Tuning a helical minibinder against a bacterial PIN domain

A protein surface that mixes exposed hydrocarbon with charged groups poses two problems at once. A binder has to cover the greasy side chains closely enough to displace water, and it has to offer suitable partners to the acids and bases it approaches along the way. The target here, a bacterial PIN domain-containing protein, presents such a surface, and the binder is a three-helix protein of 76 residues. All structures and binding effects described here are predictions from a model, not experimental findings.

Target sequence: MTGLDTNVLVRYLTQDDPVQSAQVDQLIEQTLSQGKSLFINHIVLCERVWVLTRAYDYPKSDVVEVIEKILLAIQFEIEDKSSVWEALNDFKTSRADFADCLIGVKNRNAGCEKTWSFDKATCVLDSFTSLETAHLLTSPKIKPE

Starting binder sequence: HLSKEEEKQRMLNKLKVKNPHPEDQIRKYLSEYKAELSSLEKAGDDSEATKKKIKSLKKIIANLEAILAKIQAAQQ

In the starting complex, the binder's first helix lays Met11 and Leu15 against a patch around target Leu13. The second helix covers target Leu72, and the third covers target Trp85. Each trial mutates the parent, meaning the best design so far, and is compared with it.

The first trial, Leu2→Phe, leaves predicted binding about the same. In the binder's N-terminal loop, the leucine rests against target Thr14, whereas the phenylalanine lies against target Asp16. Elsewhere, binder Tyr33 gains a contact with target Ser82. The larger side chain seems to trade one peripheral contact for another, and the parent is kept.

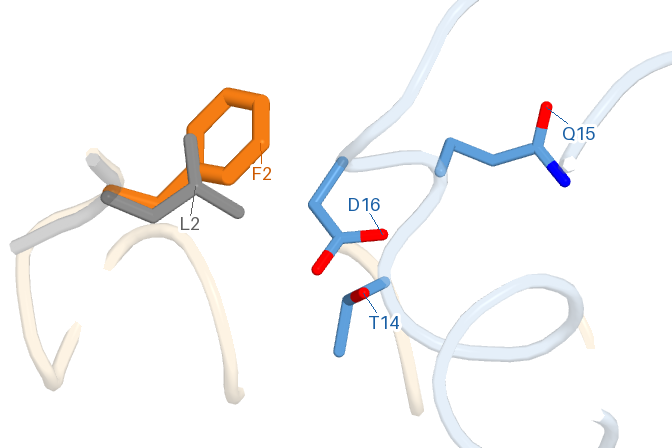
Leu2→Phe, with the old side chain in gray, the new one in orange and target Thr14, Gln15 and Asp16 in blue. Each close-up shows one of several predicted models, with close polar atoms joined by dashes; some don't hold up in repeat predictions, and the text doesn't count them.

With Ile26→Gln, the design is less likely to bind, by the model. The isoleucine, in the second helix, sits against target Leu72. The model cannot place the glutamine variant reliably, so there are no new contacts to read. A reasonable inference is that a polar amide makes a poor cover for a leucine. Ile26 stays.

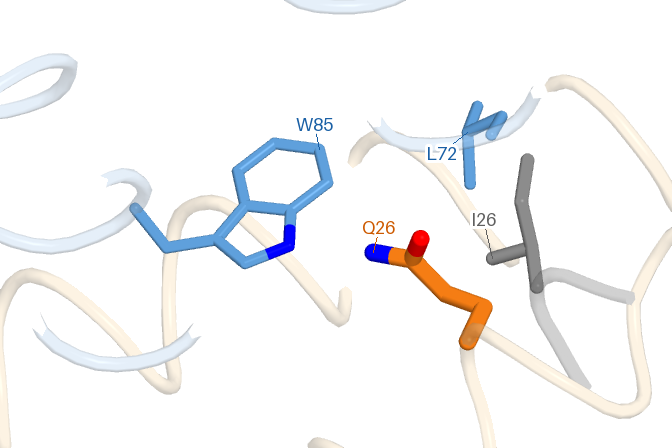
Ile26→Gln, shown with target Leu72 and Trp85.

Leu64→Gly is predicted to diminish binding. This third-helix leucine lies against target Trp85, and without it the model finds no dependable arrangement of the complex. Glycine offers the indole ring no side chain and also tends to destabilize helices, so either effect could contribute. The mutation is dropped.

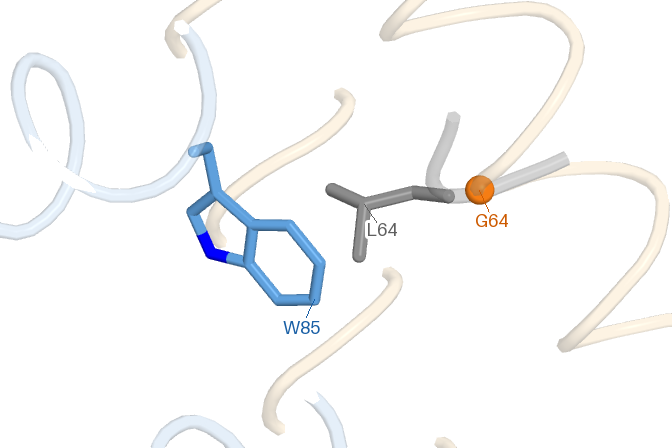
Leu64→Gly, shown with target Trp85.

Lys16→Asp, in the first helix, is predicted to boost binding. The lysine has no consistent partner on the target, but the aspartate rests against target Lys69 and forms a salt bridge with it. The charge reversal probably helps by putting an acid beside a target base. Other contacts appear too, including a hydrogen bond from binder Glu7 to target Tyr58 and packing of binder Met11 against target Thr14. This variant becomes the parent.

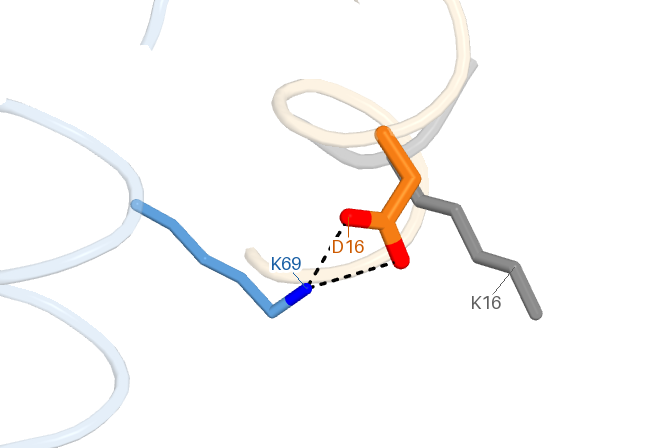
Lys16→Asp beside target Lys69.

Gln25→Leu makes no appreciable difference to predicted binding. The second-helix glutamine touches target Ile74, while the leucine settles on target Leu72. Binder Lys59 gains a salt bridge to target Asp90, but binder Tyr29 loses its hydrogen bond to the backbone of target Leu71. Gains and losses may simply cancel, and Gln25 is retained.

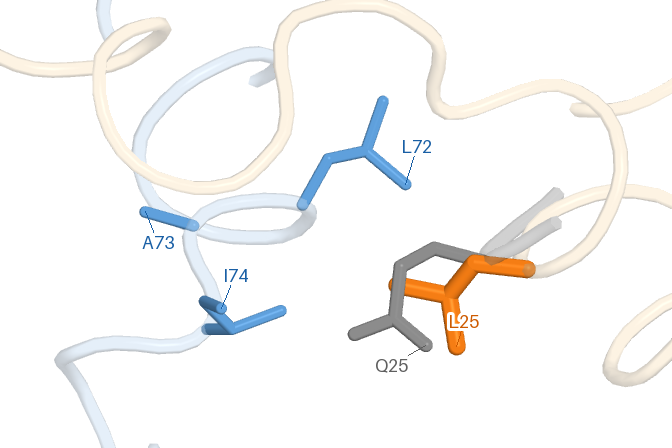
Gln25→Leu near target Leu72, Ala73 and Ile74.

The pair Leu2→Pro/Ile60→Thr is predicted to bind about as well as the parent. Leu2 only grazes target Thr14, so little is given up when proline makes no lasting contact. In the third helix, Ile60 lies against target Trp85 and Glu86, whereas threonine keeps the tryptophan contact and hydrogen-bonds to target Asn89. Being branched like isoleucine, it may preserve enough of the packing. Binder Lys53 also gains a hydrogen bond to target Ser82, while binder Arg10 loses one to the backbone of target Gln15. Neither mutation is carried forward.

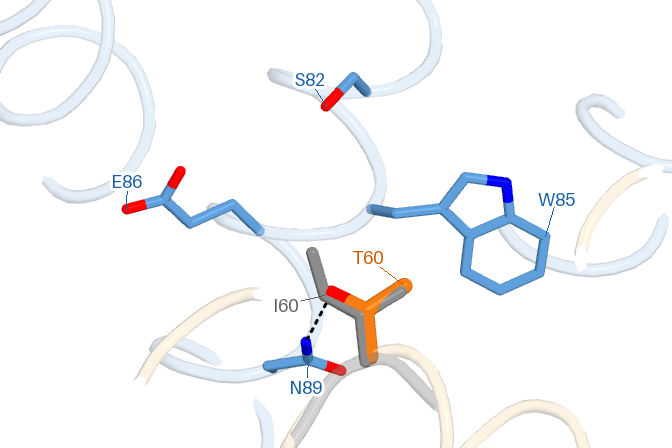
Ile60→Thr among target Ser82, Trp85, Glu86 and Asn89.

With Lys18→Asp, the design is predicted to bind far better. At the end of the first helix, the lysine forms a salt bridge with target Glu29 and touches target Gln75. The aspartate instead sits against target Tyr12 and hydrogen-bonds to it. Next door, binder Asn19 shifts its hydrogen bond from the backbone of target Leu72 to that of Ile74 and gains contact with Ala73, although binder Glu7 loses its bond to target Tyr58. The shorter side chain may let the helix end and the following loop seat more favorably, which suggests that an existing salt bridge need not be the best use of a position. Asp18 joins Asp16 in the parent.

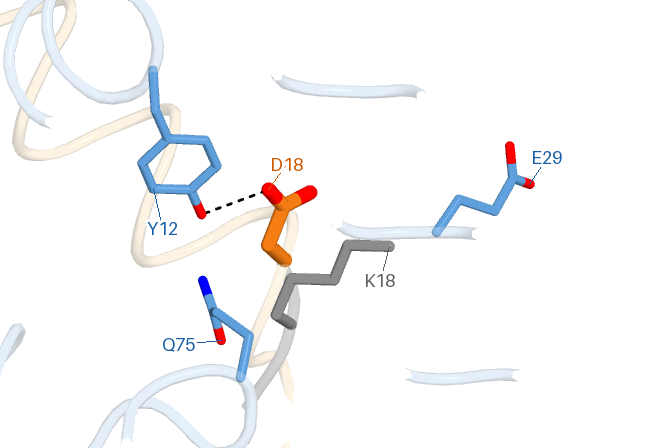
Lys18→Asp, shown with target Tyr12, Glu29 and Gln75.

Leu2→Val leaves the design about as likely to bind, by the model. The leucine brushes target Thr14 and Asp16, and the valine has no persistent contact. Together with the phenylalanine and proline variants, this suggests that the position contributes little. The parent is unchanged.

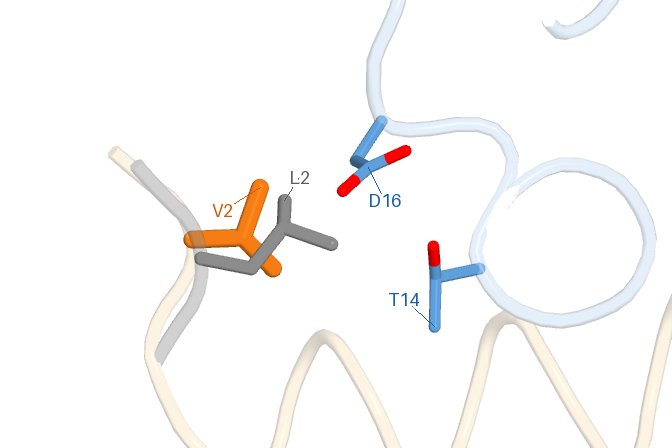
Leu2→Val near target Thr14 and Asp16.

Leu64→Phe/Ile67→Leu, both in the third helix, gives a design predicted to bind more weakly. Phenylalanine still meets target Trp85, as Leu64 does. Ile67, however, lies against target Glu68 and Trp85, while its replacement only skims target Leu72. Leucine and isoleucine have the same atoms but branch differently, which may cost packing here. The bulkier phenylalanine could also be responsible, and both mutations are set aside.

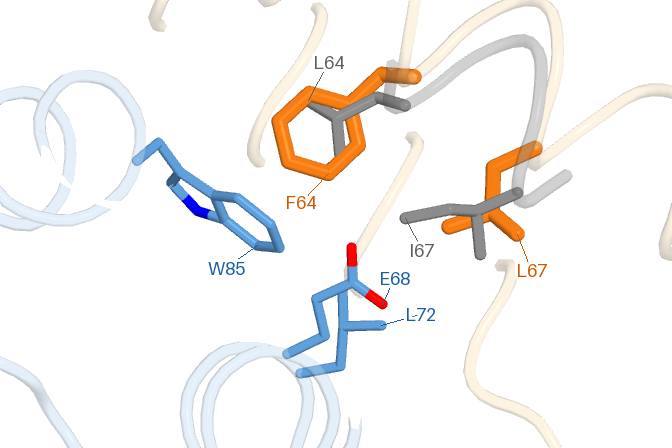
Leu64→Phe/Ile67→Leu with target Glu68, Leu72 and Trp85.

The combination Tyr33→Thr/Ser56→His is predicted to bind worse. Tyr33, in the second helix, covers target Ser82 and Trp85 and hydrogen-bonds to the Ser82 backbone, whereas the small threonine makes no regular contact. In the third helix, histidine still touches target Glu86 but lacks the hydrogen bond that Ser56 makes to it. Losing either the aromatic cover or the polar bonds could explain the result, and the parent stands.

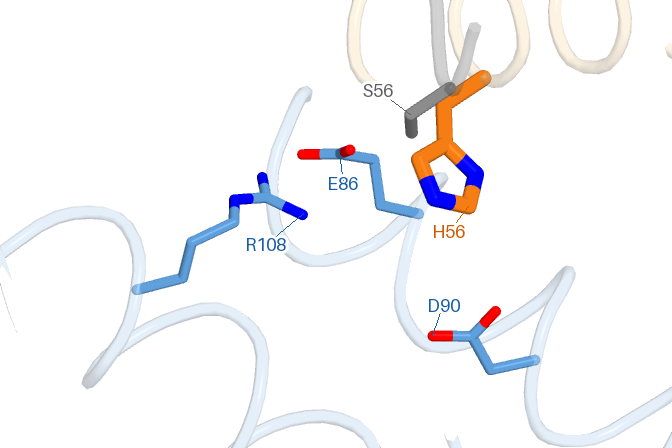
Ser56→His, shown with target Glu86, Asp90 and Arg108.

Gln25→Asn/Lys52→Glu makes the design less likely to bind, by the model. Gln25 lies across target Leu72 and Ile74 in this parent, and the shorter asparagine swaps that packing for a hydrogen bond to the Leu72 backbone. In the third helix, Lys52 sits near the like charge of target Lys114, while glutamate forms a salt bridge with target Arg108. That exchange looks attractive, but lost packing, including that of binder Ile60 against target Glu86, may outweigh it. Neither mutation is kept.

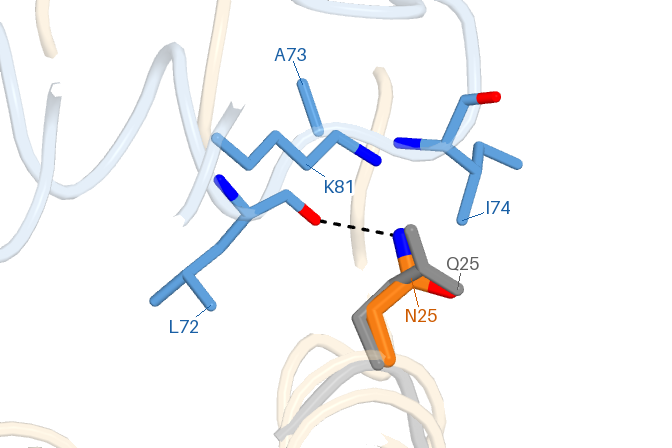
Gln25→Asn near target Leu72, Ala73, Ile74 and Lys81.

With Ile26→Val/Tyr33→Phe, the design is predicted to bind more tightly. Valine keeps the isoleucine's contact with target Leu72. Phenylalanine gives up the tyrosine's hydrogen bond but still covers target Ser82 and Trp85, and binder Lys53 now hydrogen-bonds to that serine. Unlike the earlier glutamine and threonine, these replacements preserve hydrocarbon at position 26 and a ring at position 33, which may be why they are tolerated. The contacts do not clearly explain the gain, and neither mutation can be credited alone. Both enter the parent.

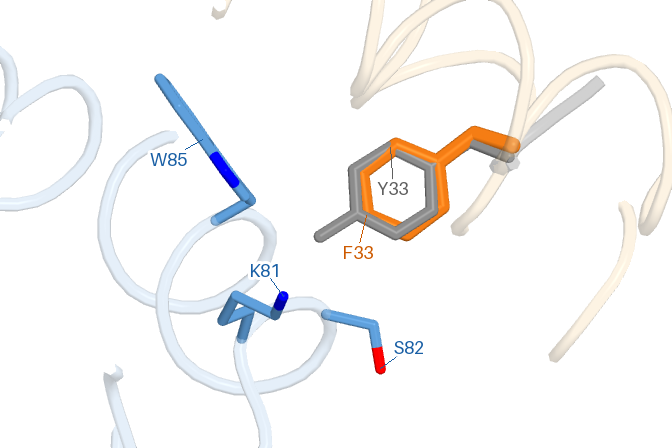
Tyr33→Phe beside target Lys81, Ser82 and Trp85.

Asp16→Leu/Lys52→Glu is predicted to diminish binding. Leucine forfeits the aspartate's salt bridge to target Lys69 and finds no other partner. Lys52 makes only glancing contact with target Arg108, and this time glutamate forms no stable interaction. The lost salt bridge is a plausible cause, although Glu52 has now appeared in two unfavorable pairs and may share the blame. The parent is retained.

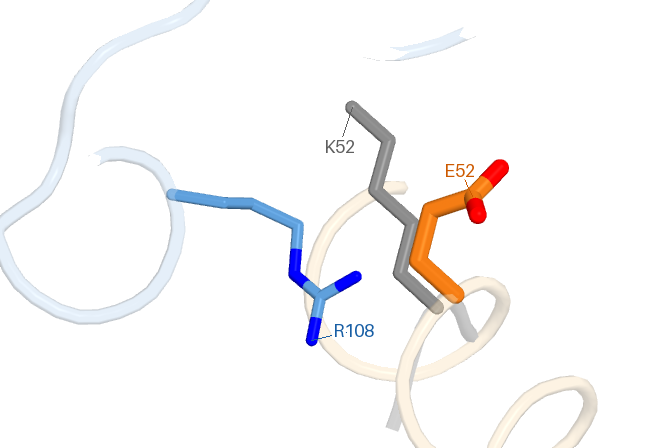
Lys52→Glu, shown with target Arg108.

The design carrying Asp16→Tyr/Ile60→Met is predicted to bind worse. Tyrosine does not engage the target consistently, so the salt bridge to target Lys69 disappears again. Methionine touches target Trp85 and Glu86 just as isoleucine does, though its flexibility could carry a cost. Of the residues tried at position 16, only aspartate pairs with the target lysine, which suggests that charge matters more than bulk there. Both mutations are discarded.

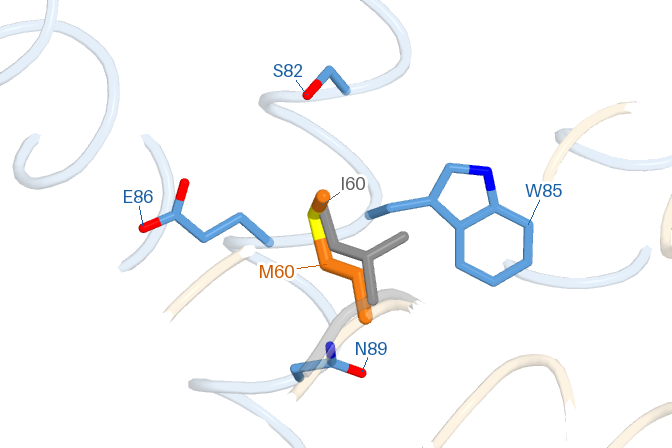
Ile60→Met among target Ser82, Trp85, Glu86 and Asn89.

Tyr29→Trp yields a design predicted to bind more weakly. From the second helix, the tyrosine touches target Leu71, Leu72, Lys81 and Trp85 and hydrogen-bonds to the Leu71 backbone. Tryptophan retains only the Lys81 contact. Farther away, binder Leu12 gains contact with target Val66, while binder Lys4 loses a hydrogen bond to the backbone of target Asp57. The larger ring apparently cannot fit where the phenol does, so Tyr29 stays.

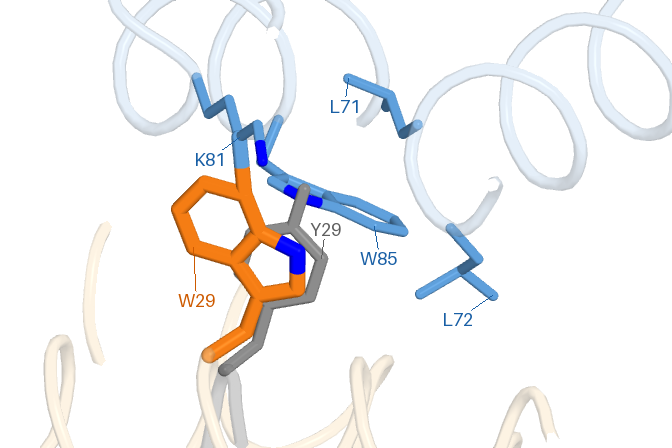
Tyr29→Trp with target Leu71, Leu72, Lys81 and Trp85.

Lys4→Val/Leu15→Trp, both in the first helix, leaves the design less likely to bind, by the model. Valine still lies against target Tyr56 and Tyr58 but lacks the lysine's hydrogen bonds to target Asp57 and Tyr58. Leu15 nestles among target Leu13, Lys69 and Ile70, whereas tryptophan meets Lys69 and Ala73. Binder Arg10 also loses its bond to the backbone of target Thr14, and binder Met11 loses contact with target Leu52. The large ring may displace the helix, but the two mutations cannot be separated, and neither is adopted.

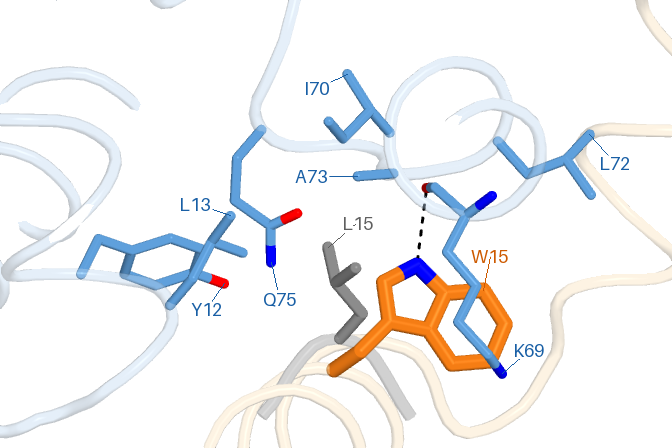
Leu15→Trp with nearby target residues, including Leu13, Lys69, Ile70 and Ala73.

The best design overall carries Lys16→Asp/Lys18→Asp/Ile26→Val/Tyr33→Phe. It is predicted to bind far better than the starting design, and the model is confident in its interface.

Final binder sequence: HLSKEEEKQRMLNKLDVDNPHPEDQVRKYLSEFKAELSSLEKAGDDSEATKKKIKSLKKIIANLEAILAKIQAAQQ

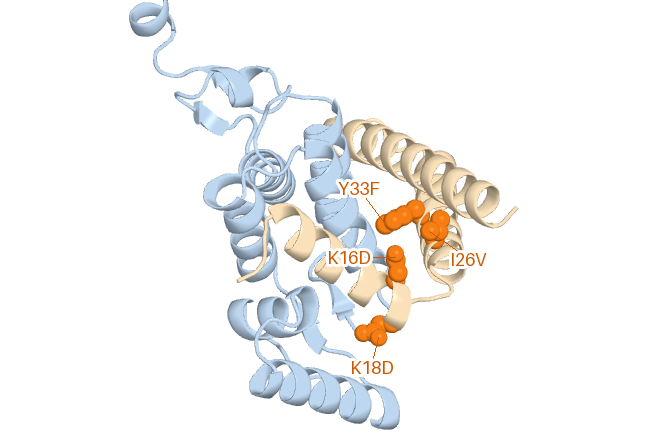
The whole final complex, with the target in pale blue, the binder in pale orange and the side chains that differ from the start as orange spheres.

Against this target, the predictions favor a first helix that combines hydrophobic contact with well-placed acids. Binder Met11 and Leu15 cover the patch around target Leu13, flanked by polar contacts from binder Lys4, Glu7, Lys8, Arg10 and Lys14. The clearest preferences are for aspartate at position 16, facing target Lys69, and especially at position 18, facing target Tyr12.

Around target Leu72 and Trp85, the predictions favor closely fitted side chains on the binder: a branched aliphatic residue at 26, tyrosine at 29 and an aromatic ring at 33, supported by Ile60, Leu64 and Ile67. Binder position 2 appears tolerant, and leucine at 25 or threonine at 60 seems acceptable. The changes to avoid, by the model, are a polar amide at 26, glycine at 64 and tryptophan at 29. With less certainty, because they come from paired mutations, the predictions also argue against removing the ring at 33 or putting larger aromatic residues at 15 and 64.